Q: What is the target?

A: A DUF721 domain-containing protein from Cyanophyceae, or possibly one domain of it.

Q: Here is the target sequence: MSLDFTVDDLAVLEQYQIERLLSLFADTLPFCCLNHCKNQLTIHCSEPWIVDELLAQIDQLRCAVKVVMGVKKISIRFAQEEIYKTLTTPHPKKRLVKILH

And here is the starting design, an 88-residue minibinder: SSSSFFERLAKNIDNDDAYKKLIEAFAEKRGIKISEEQLKRFVKNLKKIAKDYLKKNGKSGSSSSSERAFAEAFNDFLLEIADEADDN

Computed backbone of the complex, before any changes:
Amino acid sequence: MSLDFTVDDLAVLEQYQIERLLSLFADTLPFCCLNHCKNQLTIHCSEPWIVDELLAQIDQLRCAVKVVMGVKKISIRFAQEEIYKTLTTPHPKKRLVKILH
Amino acid sequence: SSSSFFERLAKNIDNDDAYKKLIEAFAEKRGIKISEEQLKRFVKNLKKIAKDYLKKNGKSGSSSSSERAFAEAFNDFLLEIADEADDN
């Protein structure tokens, strides 16, 4: 019975989480490198305009990251610097994420 | 890409220990604590999602859209686990 799940199996689930998040922010996040460690999602932006767009939608991003990935913190970085850090929404209205579907 | 993982979930529908280990691994990776009562309920619910997938797709009817819908339902449930534990 080869039924044990591995760290690689959790990476498959995380890939689906990332793909769902990318689809919700299709104009920005696909041009970023996303790193998830414990309770934080780090977004490495390739261009300054992406930072501006993410900040313009920060409340939606805070909600979607909590709903889709369940992490508590977001770090937005550009050029090896942390531009912005925030907490995700503690009790998100999941209807906003469903509407974005 | 990930069909062997979902096939293993479905083929092990009667193996509660495999589902418990998956939920425990997820909880450990996220730094959350799950009670024994929560764990039993989560295994039951996760197996229901897997059974619904098998019922819809059968042996040879699987498609990429069906796999994505299953993965999204599975993920949504895992994230409900994390949200419930966070309220502790």

Where is the site?

A: It spans the target's N-terminal loop and helix, S2 to R20, along with K66 to G70, P90 and H91. All structures and changes in binding described here are predictions, not measurements.

Q: What does trial 1, F6Y/L22M/R30A/D86V, do to the binder?

A: It is predicted to bind worse, so the start is kept. Neither design docks reliably, leaving no contacts to explain the difference.

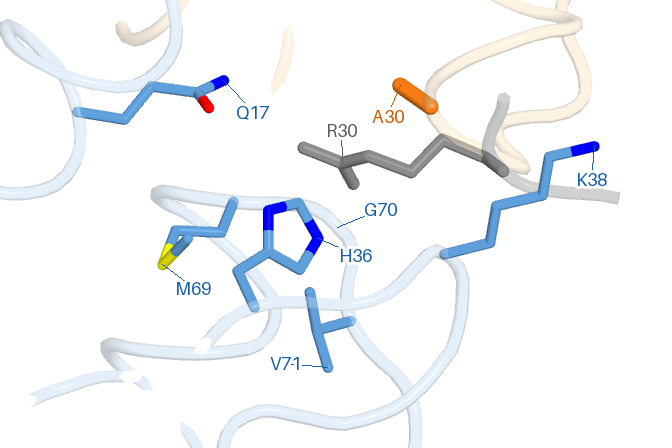
R30A near target H36, M69 and G70, with the old side chain gray, the new one orange and target residues blue. Dashes in these pictures mark polar contacts in a single prediction; the discussion ignores those that don't recur across predictions.

Q: And trial 2, F5M/E72K/L78D?

A: This is a poorer predicted binder and is dropped. Aspartate at 78 might weaken the binder's helix 4, but the placement remains too uncertain to interpret.

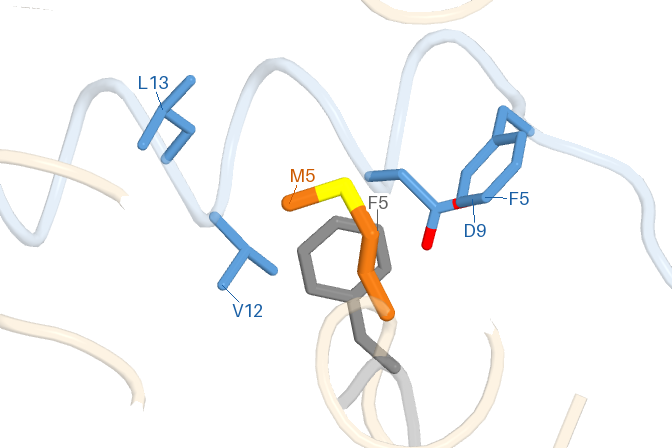
F5M beside target F5, D9, V12 and L13.

Q: What about trial 3, F5N/E72Q?

A: The pair is predicted to be harmless, but brings neither a gain nor a settled pose. The start remains the best design so far.

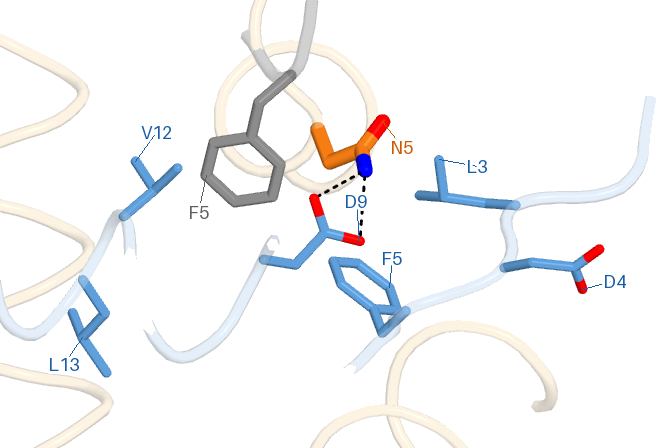
F5N beside target F5, D9, V12 and L13.

Q: How does trial 4, R8K/A71M/L79I, fare?

A: It is predicted to bind far better and is carried forward. A defined pose appears. In helix 1, binder K8 lies against target L3, F5 and D9, forming a salt bridge with D9 and a hydrogen bond to D4's backbone. In helix 4, M71 meets target L13 and Y16, while I79 meets target V68, M69 and G70. Charge pairing and hydrophobic packing plausibly cooperate, though no single replacement can be credited.

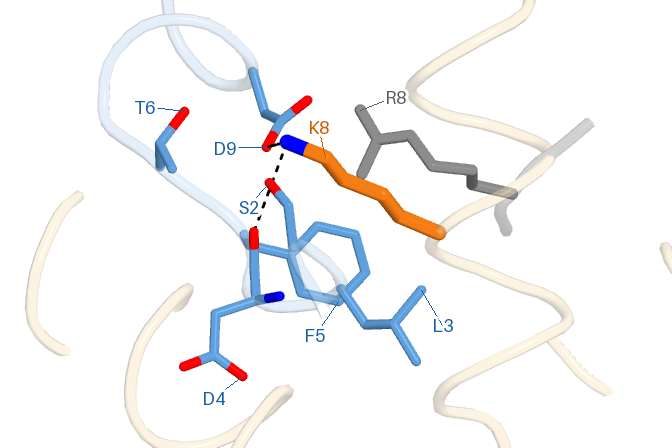
R8K beside target L3, D4, F5 and D9.

Q: Trial 5 makes L22N/I79V. What happens?

A: The pair is predicted to destabilize the complex greatly and is discarded. The defined pose is lost. Binder L22, in helix 2, had rested on target F5 and L10, greasy partners for a polar asparagine, and valine shortens position 79's reach toward target V68 and M69. Either could be responsible.

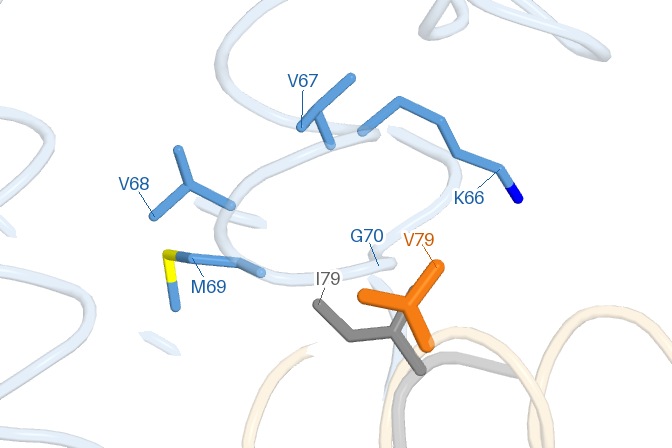
I79V laid onto the earlier design's pose, near target V68, M69 and G70.

Q: And trial 6, F5L/Y19F/R30Q/Y53H?

A: Predicted binding is worse, so trial 4 stays. Binder L5 keeps its contacts with target F5 and D9, but position 19 loses target F5. Q30 trades a hydrogen bond to target M69's backbone for bonds to target H36 and N39, and H53 stays off the interface. Binder K11 and N12 release target L3, so a looser grip on the N-terminus may contribute.

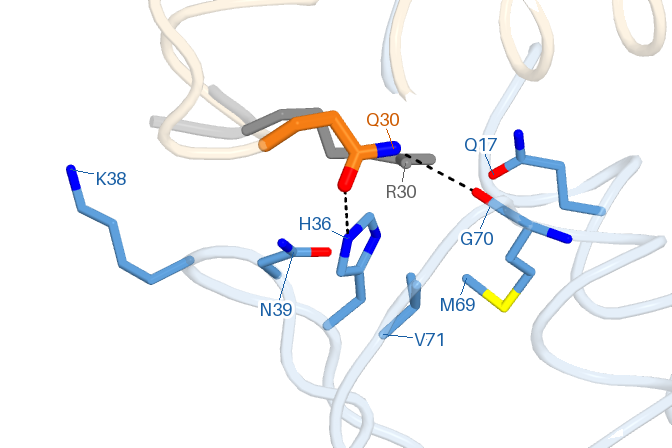
R30Q near target H36, N39 and M69.

Q: What does L9F do alone, in trial 7?

A: It is predicted to be harmful and is not kept. Binder L9 only grazes target F5, whereas phenylalanine presses against it. Added contact is no guarantee of improvement: the ring may crowd its neighbors.

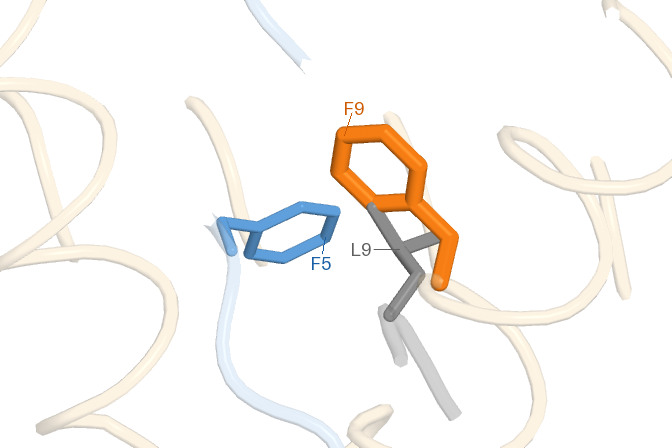
L9F beside target F5.

Q: And D87N, in trial 8?

A: This replacement is predicted to be helpful and is kept. Neither side chain, at the end of helix 4, holds a steady target contact, although binder S2 now reaches target Y16. Removing a negative charge may matter, but the contacts do not explain the gain.

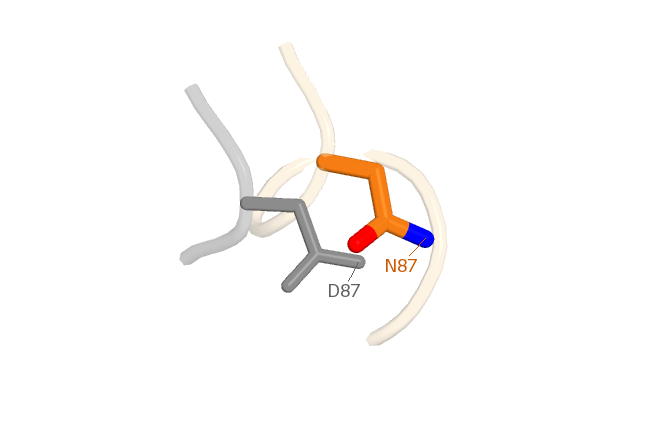
D87N, with no target residue close enough to draw.

Q: What comes of trial 9, A25L/N75T?

A: It is predicted to bind better, becoming the best design so far in a shifted pose. Binder A25 scarcely reached target L10; leucine covers both T6 and L10, probably filling spare room. T75 keeps asparagine's hydrogen bond to target Q17 and exchanges target L13 for R20. Binder F26 picks up target L13 and E14. The pair's contributions cannot be separated.

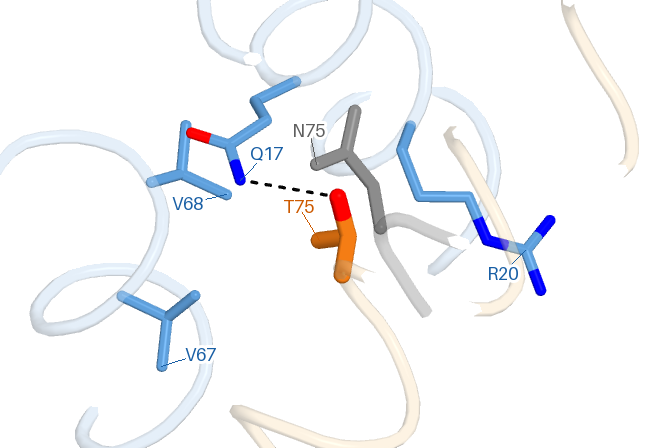
N75T, with the old binder laid onto the new pose, near target Q17 and R20.

Q: How about trial 10, N12M/L46Y/D86M?

A: The set is predicted to destabilize the complex and is dropped. Binder D86 had paired with target R62 but sat near the like-charged D59. Methionine instead spreads over target R62, C63, K66, T88 and P90, with a backbone hydrogen bond to H91. M12, in the loop after helix 1, trades a hydrogen bond to target L3's backbone for packing on L3 and F5. Y46 has no lasting target contact. The cost may lie at 12 or within the binder's fold.

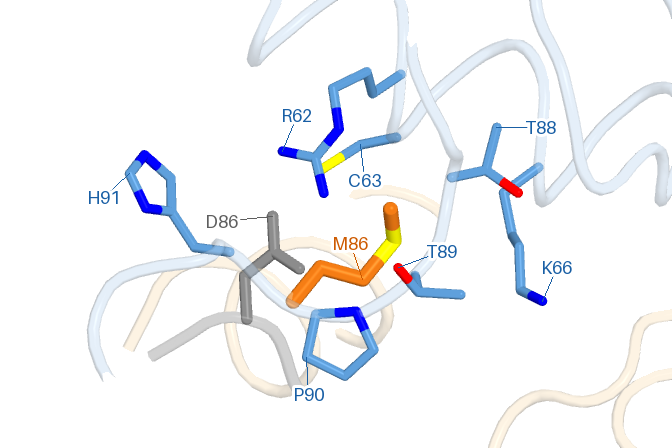
D86M among target R62, K66, P90 and H91.

Q: And trial 11, K56A?

A: It is predicted to be harmless, with no clear gain, so trial 9 stays. Neither side chain at this helix 3 position engages the target, which fits the result.

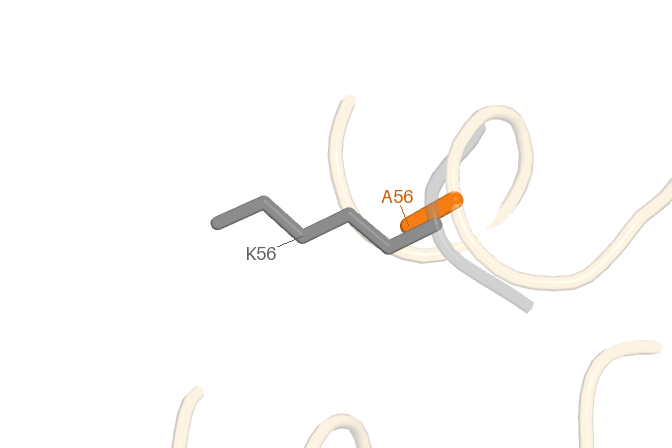
K56A, with no target residue close enough to draw.

Q: What does trial 12, N12Q/R30M/I32L/D86M, do?

A: It gives a better predicted binder, and all four replacements are kept. The pose shifts, and binder M86 makes the same contacts as in trial 10, so it can be part of either a gain or a loss. M30 gives up arginine's salt bridge with target E14 and packs against target K66 and V67. Q12 leans on target L3, and L32 just brushes target P90. Nonpolar coverage around target K66 may outweigh the lost charge pairs.

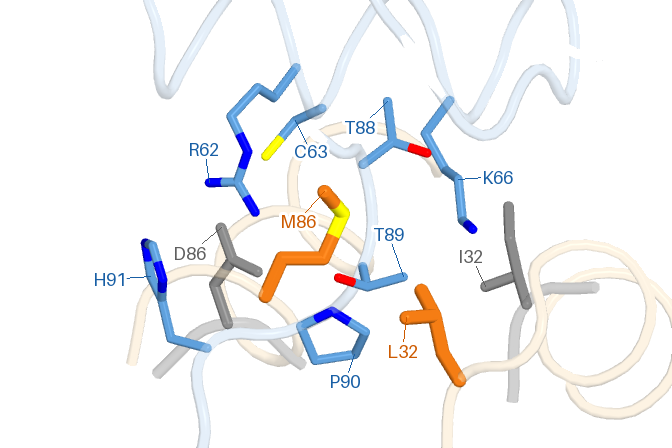
D86M and I32L near target K66, P90 and H91.

Q: And trial 13, L54V/E72Q?

A: The pair is predicted to stabilize the complex and is carried forward. In another shift of pose, binder position 72 leaves its salt bridge with target R20 to lie against target Y16 and hydrogen-bond to its backbone. Binder S2 also bonds to Y16. The neutral amide may suit this spot, though V54, away from the target, could act through the fold.

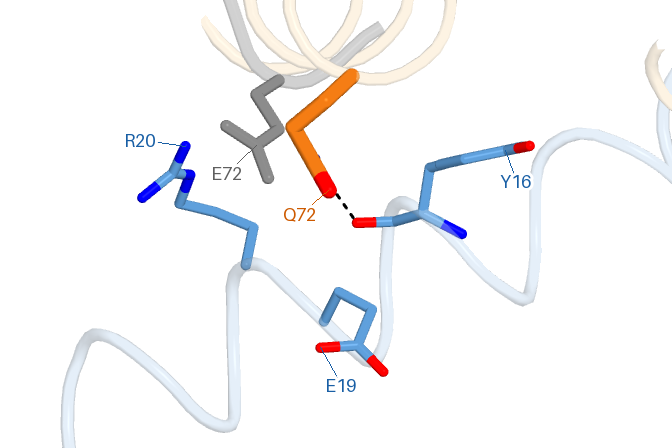
E72Q near target Y16, E19 and R20.

Q: What about trial 14, Q12M/A50V/S66E/Q72E?

A: It is predicted to bind far worse and is discarded. Binder E72 regains target R20 as the pose moves, but the hydrogen bonds from 72 and S2 to target Y16 vanish. M12 again forfeits the bond to target L3's backbone. V50 and E66 lie off the interface. The lost hydrogen bonds are plausible causes, though none is isolated.

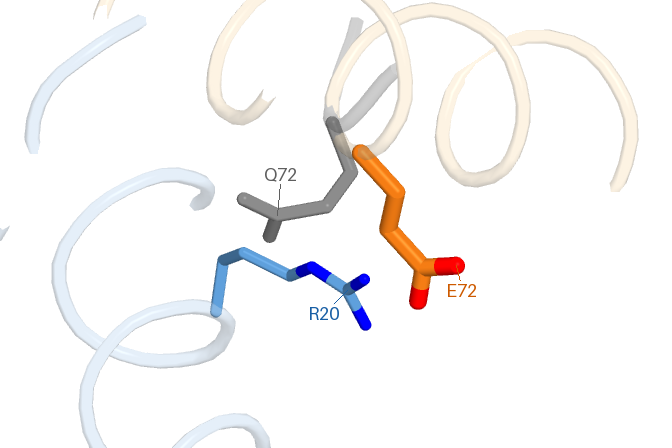
Q72E, with the old binder laid onto the new pose, beside target R20.

Q: How does trial 15, S2K/K29R/D76E/M86V, fare?

A: These replacements are predicted to be very harmful together, so trial 13 stays. Binder K2 touches target V12 instead of bonding to Y16, E76 loses aspartate's salt bridge with target R20, and the short V86 abandons target K66, V67, P90 and H91. R29 adds a salt bridge with target E14 and hydrogen bonds to H36, apparently too little to compensate.

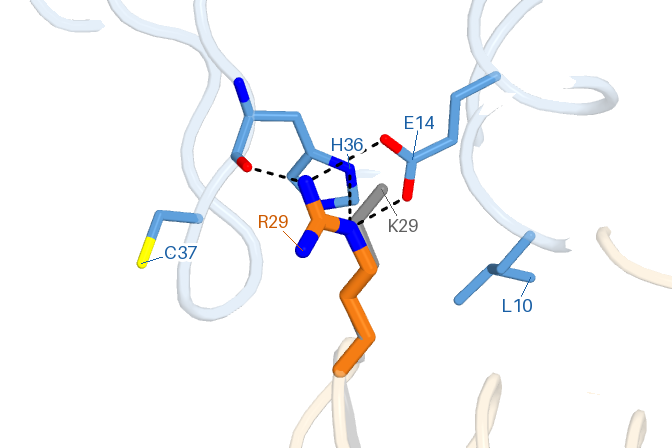
K29R, with the old binder laid onto the new pose, near target L10, E14 and H36.

Q: And trial 16, S4D/L22K?

A: This is a far poorer predicted binder and is dropped. No reliable pose survives. Binder S4 had no steady target contact, whereas L22 sat against target F5. Putting a charge against that ring is the likelier problem, echoing L22N, though neither replacement at 22 appears alone.

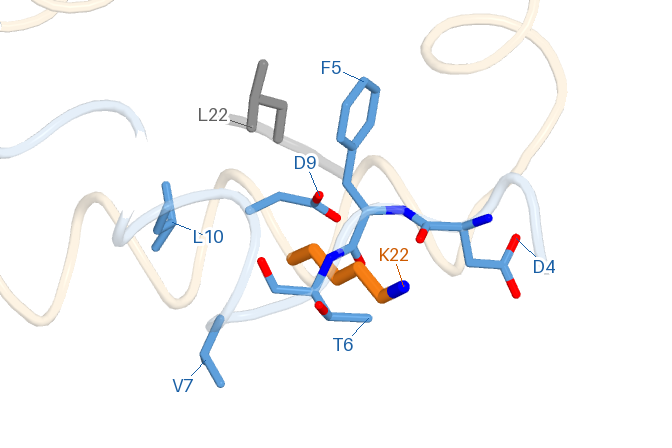
L22K laid onto the earlier design's pose, near target F5, T6 and L10.

Q: Which design is best overall?

A: Trial 13's, which is predicted to bind far better than the start, through a confidently modelled interface. It carries R8K/N12Q/A25L/R30M/I32L/L54V/A71M/E72Q/N75T/L79I/D86M/D87N.

Its sequence is: SSSSFFEKLAKQIDNDDAYKKLIELFAEKMGLKISEEQLKRFVKNLKKIAKDYVKKNGKSGSSSSSERAFMQAFTDFLIEIADEAMNN

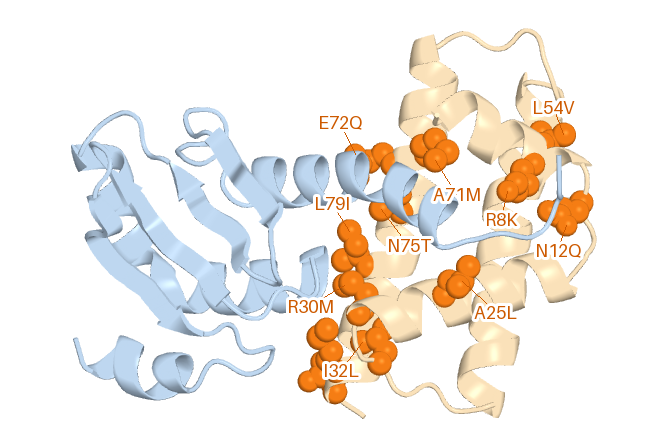
The whole final complex, with the target pale blue, the binder pale orange and side chains that differ from the start as orange spheres.

Q: What does this target want from a binder?

A: The predictions favor hydrophobic side chains around target F5 and L10, supplied by binder F5, L9, L22, L25 and F26. They also favor nonpolar reach elsewhere: binder M71 on target Y16, I79 on V68, M30 on M69 and G70, and M86 on K66, V67 and P90.

Polar anchors complete the interface. Binder K8 pairs with target D9, and D76 with target R20. Neutral hydrogen-bonding side chains serve at binder Q12, on target L3's backbone, at S2 and Q72, on target Y16, and at N87, on target H91.

The predictions argue against phenylalanine at binder position 9. Less certainly, since the replacements come in groups, they argue against polar or charged residues at 22, methionine at 12, a return to glutamate at 72, and shortening 79 or 86 to valine.